The target was a thioesterase superfamily protein from Desulfovibrionaceae.

Target sequence: MPEKYLEAVVHADQAVNPLLTTLGIEVLSAGEGQAVLRLPYDRKLLQGAGVVGGGVLATLADEAMAHAVLSTLNNGRVTATVDMSVRYLSPAGAGEDLRAEAVVIRRGSRVIFTRAEIVDSQGLAVASADASFLVSAKKDKA

Starting nanobody, numbered sequentially along its chain: QVQLQESGGGLVQPGGSLRLSCAASGTDLRLHPMGWYRQAPGKERELVASIGIASSTYYAESVEGRFTISRDNVKNTLYLQMNSLKPEDTAMYYCRDLYTNSWGQGTQVTVSS

Backbone model:
């Protein structure tokens, strides 16, 4: 499943992840414990002060780290976020495309630790995140 | 404590090449976005290139195609390969850890015939 999913999700018209489609998040790459996602500017994602909402940034970070984790898993494995910590470093205003870069920093048999950085188009920091993920086997149907 | 030490600057003729290095300690270059900045006399410091934790790169328009940012995770060192140098590239070049906002002391690059 992760391999087929990862092949599909990198297409701009993908239908395998509706959350990404809803927010306009694009998966640019996922492999070898890394992932790069892009959030094109969309005025609908601005909160009342004219900056990208913190929940949107958290979602972008979580998805980036999840894709980094998925890129390390064999078919028949699934993952879920256990916890995530986000630091909001600079606001992202109108007209700013964002990129989330995630890496796996440590792998246990059942828990994977990750880091993500959300940056603007020049690579300047917008947010930073760390998370842990539980890995489990996908059960076959009886 | 983060410490960044640039080296590799010098005097070079137009069209020449230089490779700048930034040795880092107290930080892990794999985990922080990093950048090269430059400052010409009387000008503001400007971003030249950056590299993210998943190795995505940015280049200022003025250097794109001529400069290449890279890092060596074993040596914990950031590099800037500068080719086809022009007099306009003359500046003090600084390494920056974009997460901690730590700066190096700089290395001078002078491009002159």
């Amino acid at each position: 499943m992760p391999e087929k999913y990862l092949e599909a999700v990198v297409h701009a018209d993908q239908a395998v992840n509706p959350l990404l489609t809803t927010l306009g998040i694009e998966v640019l790459s996922a492999g070898e414990g890394q992932a790069v996602l892009r959030l094109p500017y969309d005025r609908k994602l601005l909160q009342g002060a004219g900056v990208v909402g913190g929940g949107v940034l958290a979602t972008l970070a979580d998805e980036a780290m999840a894709h980094a984790v998925l890129s390390t898993l064999n078919n028949g494995r699934v993952t879920a976020t256990v916890d995530m910590s986000v630091r909001y470093l600079s606001p992202a205003g109108a007209g700013e495309d964002l990129r989330a870069e995630a890496v796996v920093i440590r792998r246990g048999s059942r828990v994977i630790f990750t880091r993500a950085e959300i940056v603007d188009s020049q690579g300047l920091a917008v947010a930073s995140a760390d998370a842990s993920f539980l890995v489990s086997a996908k059960k076959d149907k009886a | 404590q983060v410490q960044l030490q640039e080296s590799g600057g010098g005097l070079v003729q137009p069209g020449g090449s230089l490779r700048l290095s930034c040795a880092a300690s107290g930080t892990d270059l794999r985990l922080h976005p990093m950048g090269w900045y430059r400052q010409a006399p009387g000008k503001e410091r400007e971003l030249v290139a950056s590299i993210g934790i998943a190795s995505s790169t940015y280049y200022a328009e003025s250097v794109e195609g001529r400069f290449t940012i890279s890092r060596d995770n074993v040596k914990n060192t950031l590099y800037l390969q500068m080719n086809s140098l022009k007099p306009e590239d003359t500046a003090m070049y600084y390494c920056r850890d974009l997460y901690t906002n730590s700066w190096g002391q700089g290395t001078q690059v002078t491009v002159s015939s």

Every structure and outcome here was computed, and none was confirmed by experiment.

## Mutant 1: Tyr58 and Tyr99

Carrying tyrosine 58 to arginine and tyrosine 99 to threonine in the nanobody, the complex was predicted to be more stable than the starting one. In CDR3, Tyr99 had reached the target's Arg87, Leu89 and Ser128, whereas the shorter threonine hydrogen-bonded to its Glu117. In CDR2, Arg58 traded packing against target Ser121 and Gln122 for a hydrogen bond to the Asp120 backbone, despite lying near the target's similarly charged Arg99. Neither mutation could be credited alone, and the pair became the current lead.

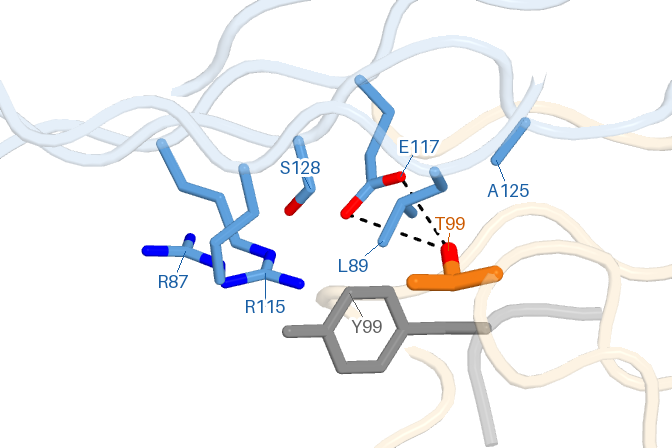
Tyrosine 99 to threonine, with the old side chain gray, the new one orange, and target residues including Arg87, Leu89 and Glu117 blue. Here and below, any dashes link polar atoms that lie close in one sampled model; the discussion ignores those that don't recur across predictions.

## Mutant 2: Pro33

With proline 33 to alanine, the predicted interaction suffered. This CDR1 proline had rested against target Glu117 and Val119, while alanine offered only a backbone hydrogen bond to Glu117. That bond apparently could not make up for the ring's packing.

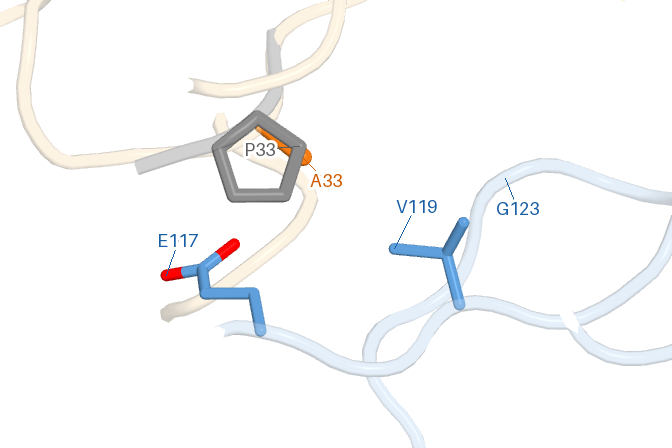
Proline 33 to alanine beside target Glu117 and Val119.

## Mutant 3: Ile53 and Thr99

Isoleucine 53 to threonine with threonine 99 to serine produced much weaker predicted binding than the current lead. The nanobody could not be placed reliably. Ile53 had lain across target Glu101, Val103, Arg115, Ala116 and Glu117, a surface that a smaller, polar residue might cover poorly, though the serine may also have contributed.

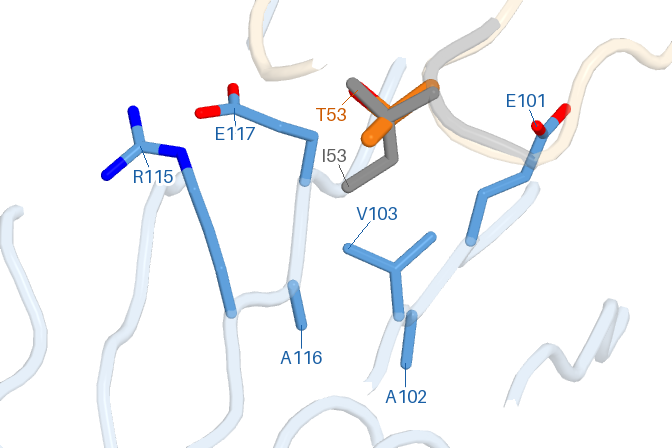
Isoleucine 53 to threonine, laid onto the earlier pose, near target Glu101, Val103 and Arg115.

## Mutant 4: Ile53

Carrying isoleucine 53 to leucine, the modelled complex appeared far less stable than the current lead. Leucine kept most of the contacts but lost target Ala116, and the backbone hydrogen bond between nanobody Leu98 and target Ala125 disappeared. Since the two side chains are isomers, the site probably depended on isoleucine's branching as well as its hydrophobicity.

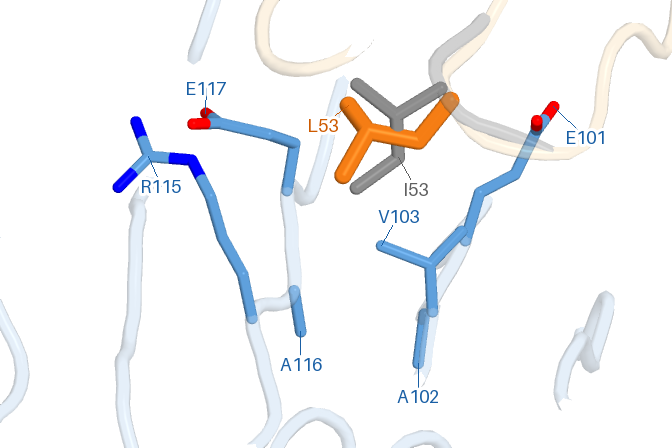
Isoleucine 53 to leucine among target Val103, Arg115 and Ala116.

## Mutant 5: Gly52

With glycine 52 to tyrosine, the predicted interaction suffered badly. Glycine had only grazed target Glu101, and the mutant yielded no dependable arrangement to inspect. An aromatic ring may have been too bulky next to the nanobody's Ile53.

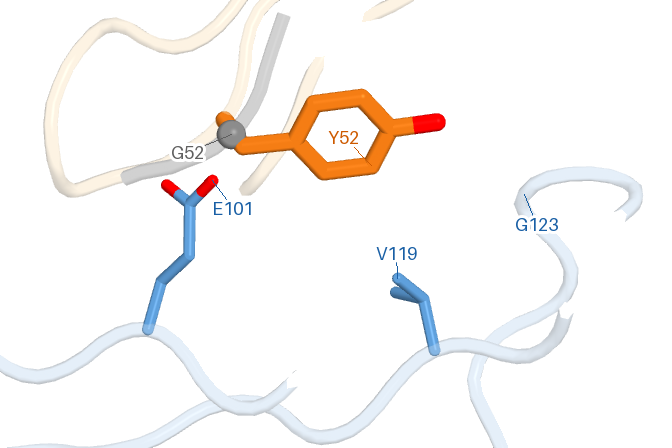
Glycine 52 to tyrosine with target Glu101, Val119 and Gly123.

## Mutant 6: Ser56

Serine 56 to valine produced tighter predicted binding. Serine had hydrogen-bonded to target Arg99, whereas valine nestled against target Val36, Arg99 and Glu101. Nonpolar contact with Val36 and the carbon stems of the charged residues probably outweighed losing both that bond and one from nanobody Tyr37 to target Gln122. This mutant became the current lead.

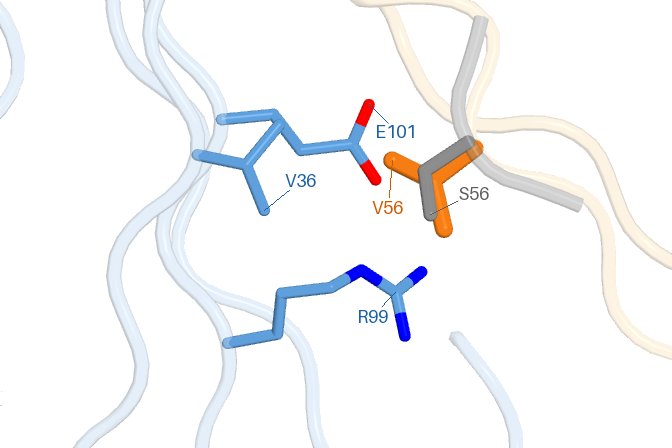
Serine 56 to valine beside target Val36, Arg99 and Glu101.

## Mutant 7: Leu31 and Thr99

Carrying leucine 31 to arginine and threonine 99 to serine, the complex was predicted to be far less stable. Arg31 still met target Arg115 and Ser99 still bonded to target Glu117, but nanobody His32 lost its hydrogen bond to Arg115. Repulsion between the arginines was a plausible cause, although neither mutation was tested alone.

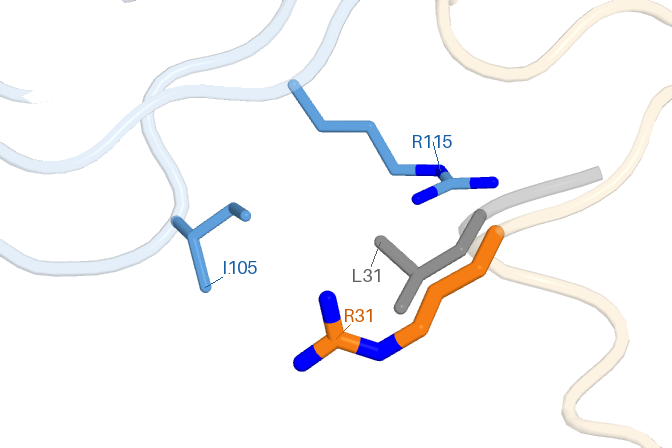
Leucine 31 to arginine near target Ile105 and Arg115.

## Mutant 8: Ser55 and Leu98

With serine 55 to asparagine and leucine 98 to glycine, the predicted interaction benefited. Position 55 remained at the fringe of the interface. Gly98 gave up leucine's packing against target Gly123 and Leu124 but kept the backbone bond to Ala125. Meanwhile, nanobody Arg96 and Asn101 settled against Leu124, and Tyr37 regained its bond to target Gln122. Removing the leucine may have let CDR3 fit more closely, but its share was not isolated. Both mutations entered the current lead.

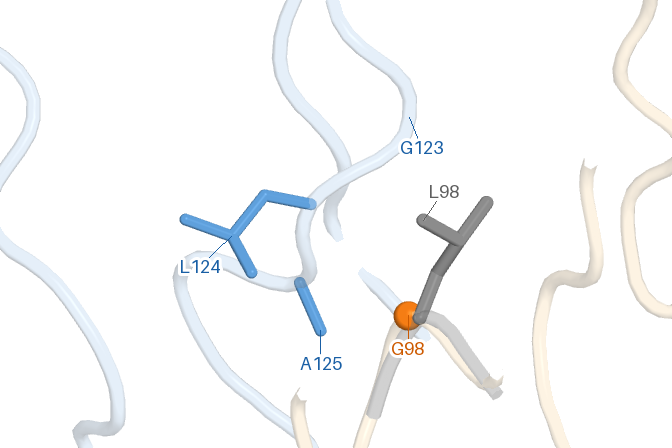
Leucine 98 to glycine beside target Gly123, Leu124 and Ala125.

## Mutant 9: Thr99 and Asn101

Threonine 99 to tyrosine with asparagine 101 to leucine produced weaker predicted binding. The restored tyrosine returned to target Arg87, Leu89 and Ser128 at the expense of Glu117, while leucine touched target Leu124 as asparagine had. The missing Glu117 bond seemed the likelier explanation.

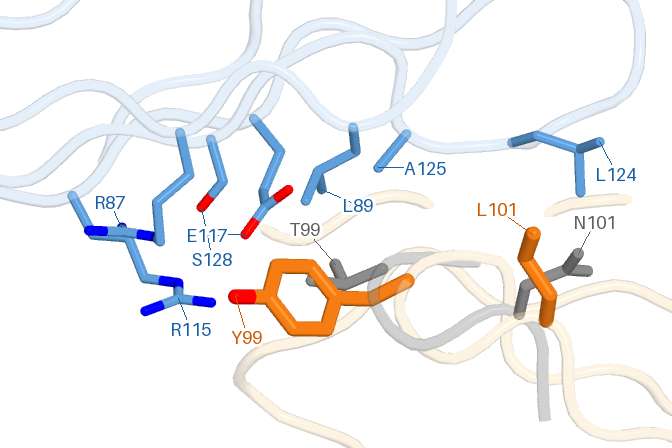
Threonine 99 to tyrosine and asparagine 101 to leucine, with target Arg87, Glu117 and Leu124.

## Mutant 10: Ala54 and Arg96

Carrying alanine 54 to arginine and arginine 96 to proline, the modelled complex appeared far less stable, and its geometry was uncertain. Ala54 had fitted against target Gln34 and Glu101, and Arg96 against target Leu124. Arginine could have crowded the first site, or proline could have distorted the base of CDR3.

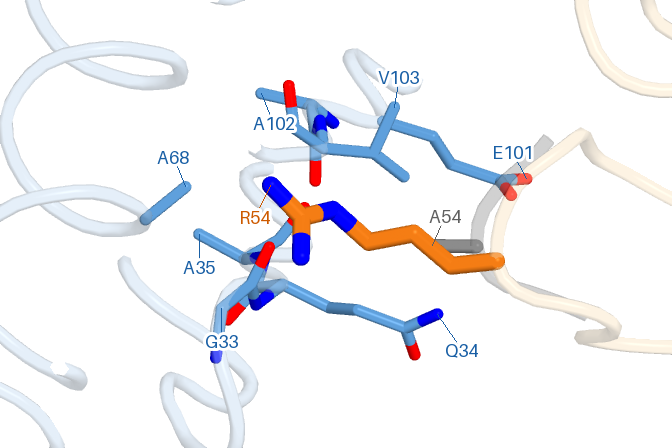
Alanine 54 to arginine, laid onto the earlier pose, near target Gln34 and Glu101.

## Mutant 11: Leu31 and Ile53

With leucine 31 to isoleucine and isoleucine 53 to glycine, the predicted interaction suffered greatly. Both positions now merely brushed the target. Nanobody Ala54 also lost its contact with target Gln34 and its backbone bond to Glu101, and nanobody Leu47 left target Gln122, although Arg96 gained a bond there. Stripping away the Ile53 side chain probably loosened the whole patch.

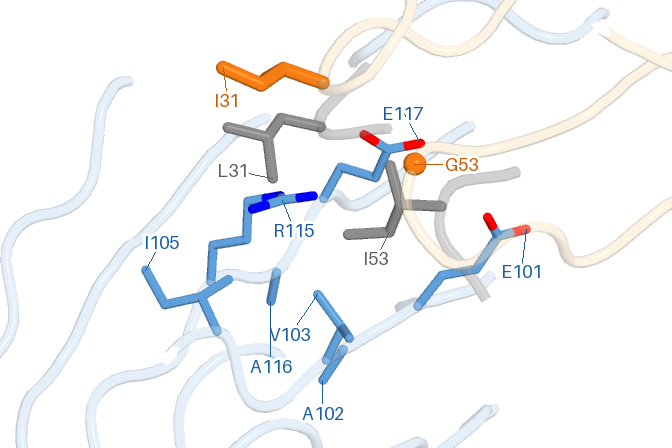
Isoleucine 53 to glycine and leucine 31 to isoleucine, with target Glu101, Val103 and Arg115.

## Mutant 12: Leu31

Leucine 31 to isoleucine alone left predicted binding essentially unaltered. Isoleucine preserved both the packing and the backbone hydrogen bond with target Arg115, which pointed to Gly53 as the main problem in the previous mutant. The current lead kept its leucine.

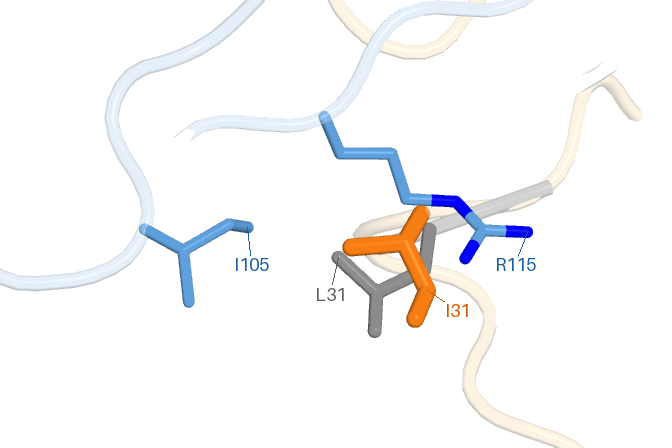
Leucine 31 to isoleucine near target Ile105 and Arg115.

## Mutant 13: Pro33 and Gly52

Carrying proline 33 to alanine and glycine 52 to leucine, the complex was predicted to be less stable. Leucine found room against target Glu101 and Val119, but the proline's packing was gone. Among other shifts, nanobody Leu31 and Ile53 lost their backbone bonds to target Arg115 and Glu101, respectively. Since the alanine had already been unfavorable alone, leucine's own effect remained unclear.

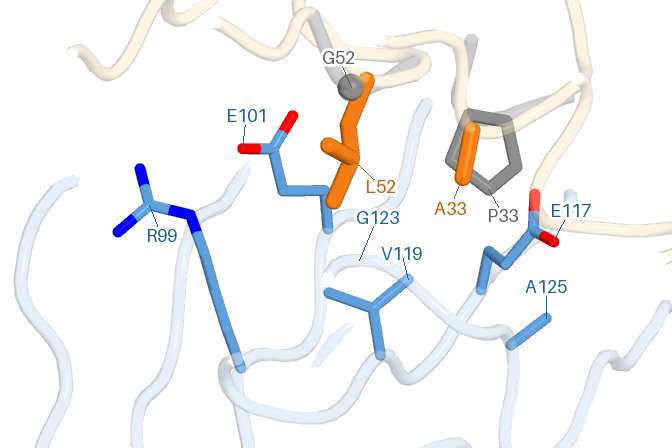
Proline 33 to alanine and glycine 52 to leucine, with target Glu101, Glu117 and Val119.

## Mutant 14: Gly52 and Thr99

With glycine 52 to glutamate and threonine 99 to glutamate, the predicted interaction suffered severely. No trustworthy placement emerged. In the current lead these positions faced target Glu101 and Glu117, so either new carboxylate might have been repelled.

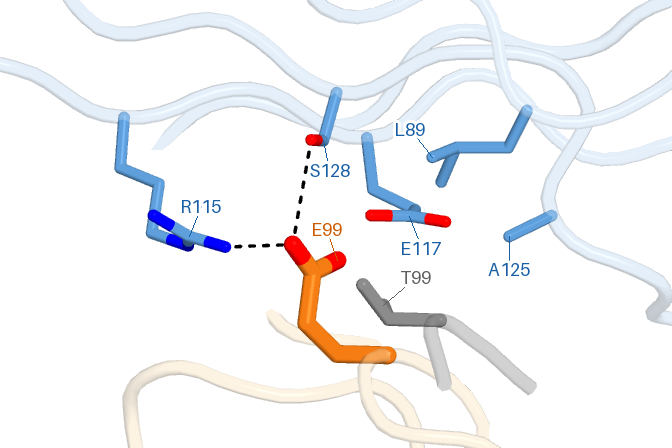
Threonine 99 to glutamate near target Arg115 and Glu117.

## Mutant 15: Thr99

Threonine 99 to asparagine produced about the same predicted binding as the current lead. Asparagine no longer packed against target Glu117 but still hydrogen-bonded to it, suggesting that the bond mattered more than the packing. Threonine was retained.

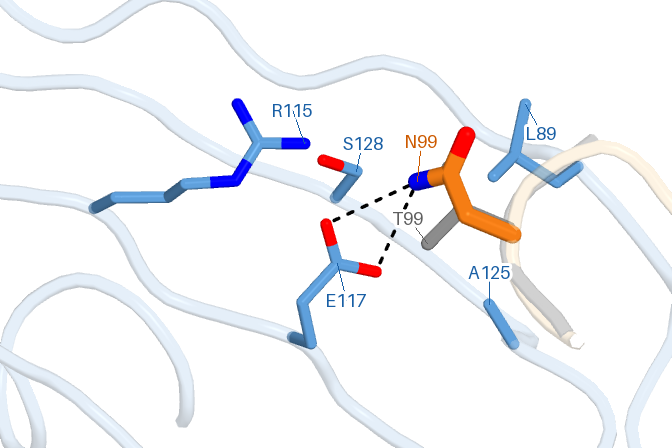
Threonine 99 to asparagine near target Glu117 and Ser128.

## Mutant 16: Gly98 and Thr99

Carrying glycine 98 to serine and threonine 99 to glutamine, the modelled complex appeared less stable. Position 98 exchanged its backbone bond with target Ala125 for a bond to the Gly123 backbone, and the longer glutamine bonded to target Ser128 instead of Glu117. Nanobody Arg96 and Asn101 came away from target Leu124, as did Val56 from target Arg99. Either mutation may have nudged CDR3 out of position.

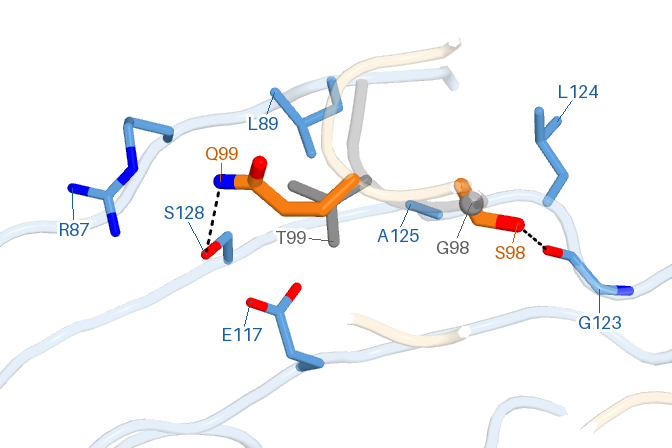
Glycine 98 to serine and threonine 99 to glutamine, with target Glu117, Gly123, Ala125 and Ser128.

## The final design and the target's preferences

The best design was mutant 8, which had a confidently modelled interface and was predicted to bind far better than the starting nanobody. It combined serine 55 to asparagine, serine 56 to valine, tyrosine 58 to arginine, leucine 98 to glycine and tyrosine 99 to threonine.

Final sequence: QVQLQESGGGLVQPGGSLRLSCAASGTDLRLHPMGWYRQAPGKERELVASIGIANVTRYAESVEGRFTISRDNVKNTLYLQMNSLKPEDTAMYYCRDGTTNSWGQGTQVTVSS

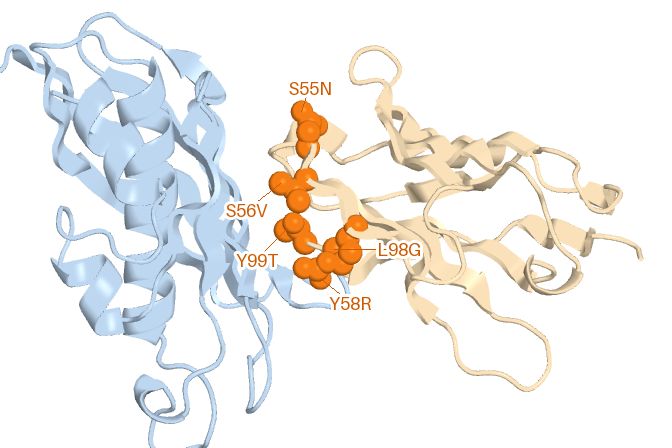
The final complex, with the target pale blue, the nanobody pale orange, and side chains that differ from the start as orange spheres.

Against the target's strands, the predictions favored compact nonpolar side chains on the nanobody: Ile53 over target Val103 and Ala116, Pro33 against Glu117 and Val119, and Val56 against Val36. Backbone hydrogen bonds accompanied this packing, from nanobody Ile53 and Ala54 to target Glu101, and from position 31, where leucine or isoleucine served, to target Arg115.

In CDR3, they favored threonine or asparagine at 99, bonded to target Glu117. Serine could make that bond too, but appeared only in pairs that fared badly. Along the target's loop, the preferred arrangement had Gly98 bonded to target Ala125, with Arg96 and Asn101 against target Leu124. Gly98, Asn55 and Arg58 each arrived with another mutation, so their individual value remained uncertain.

The predictions argued most clearly against reshaping Ile53, replacing Pro33 with alanine, or putting tyrosine at 52. On the less direct evidence of paired mutations, they also disfavored long side chains at 99, arginine at 54 with proline at 96, and like charges facing the target's Arg115, Glu101 or Glu117.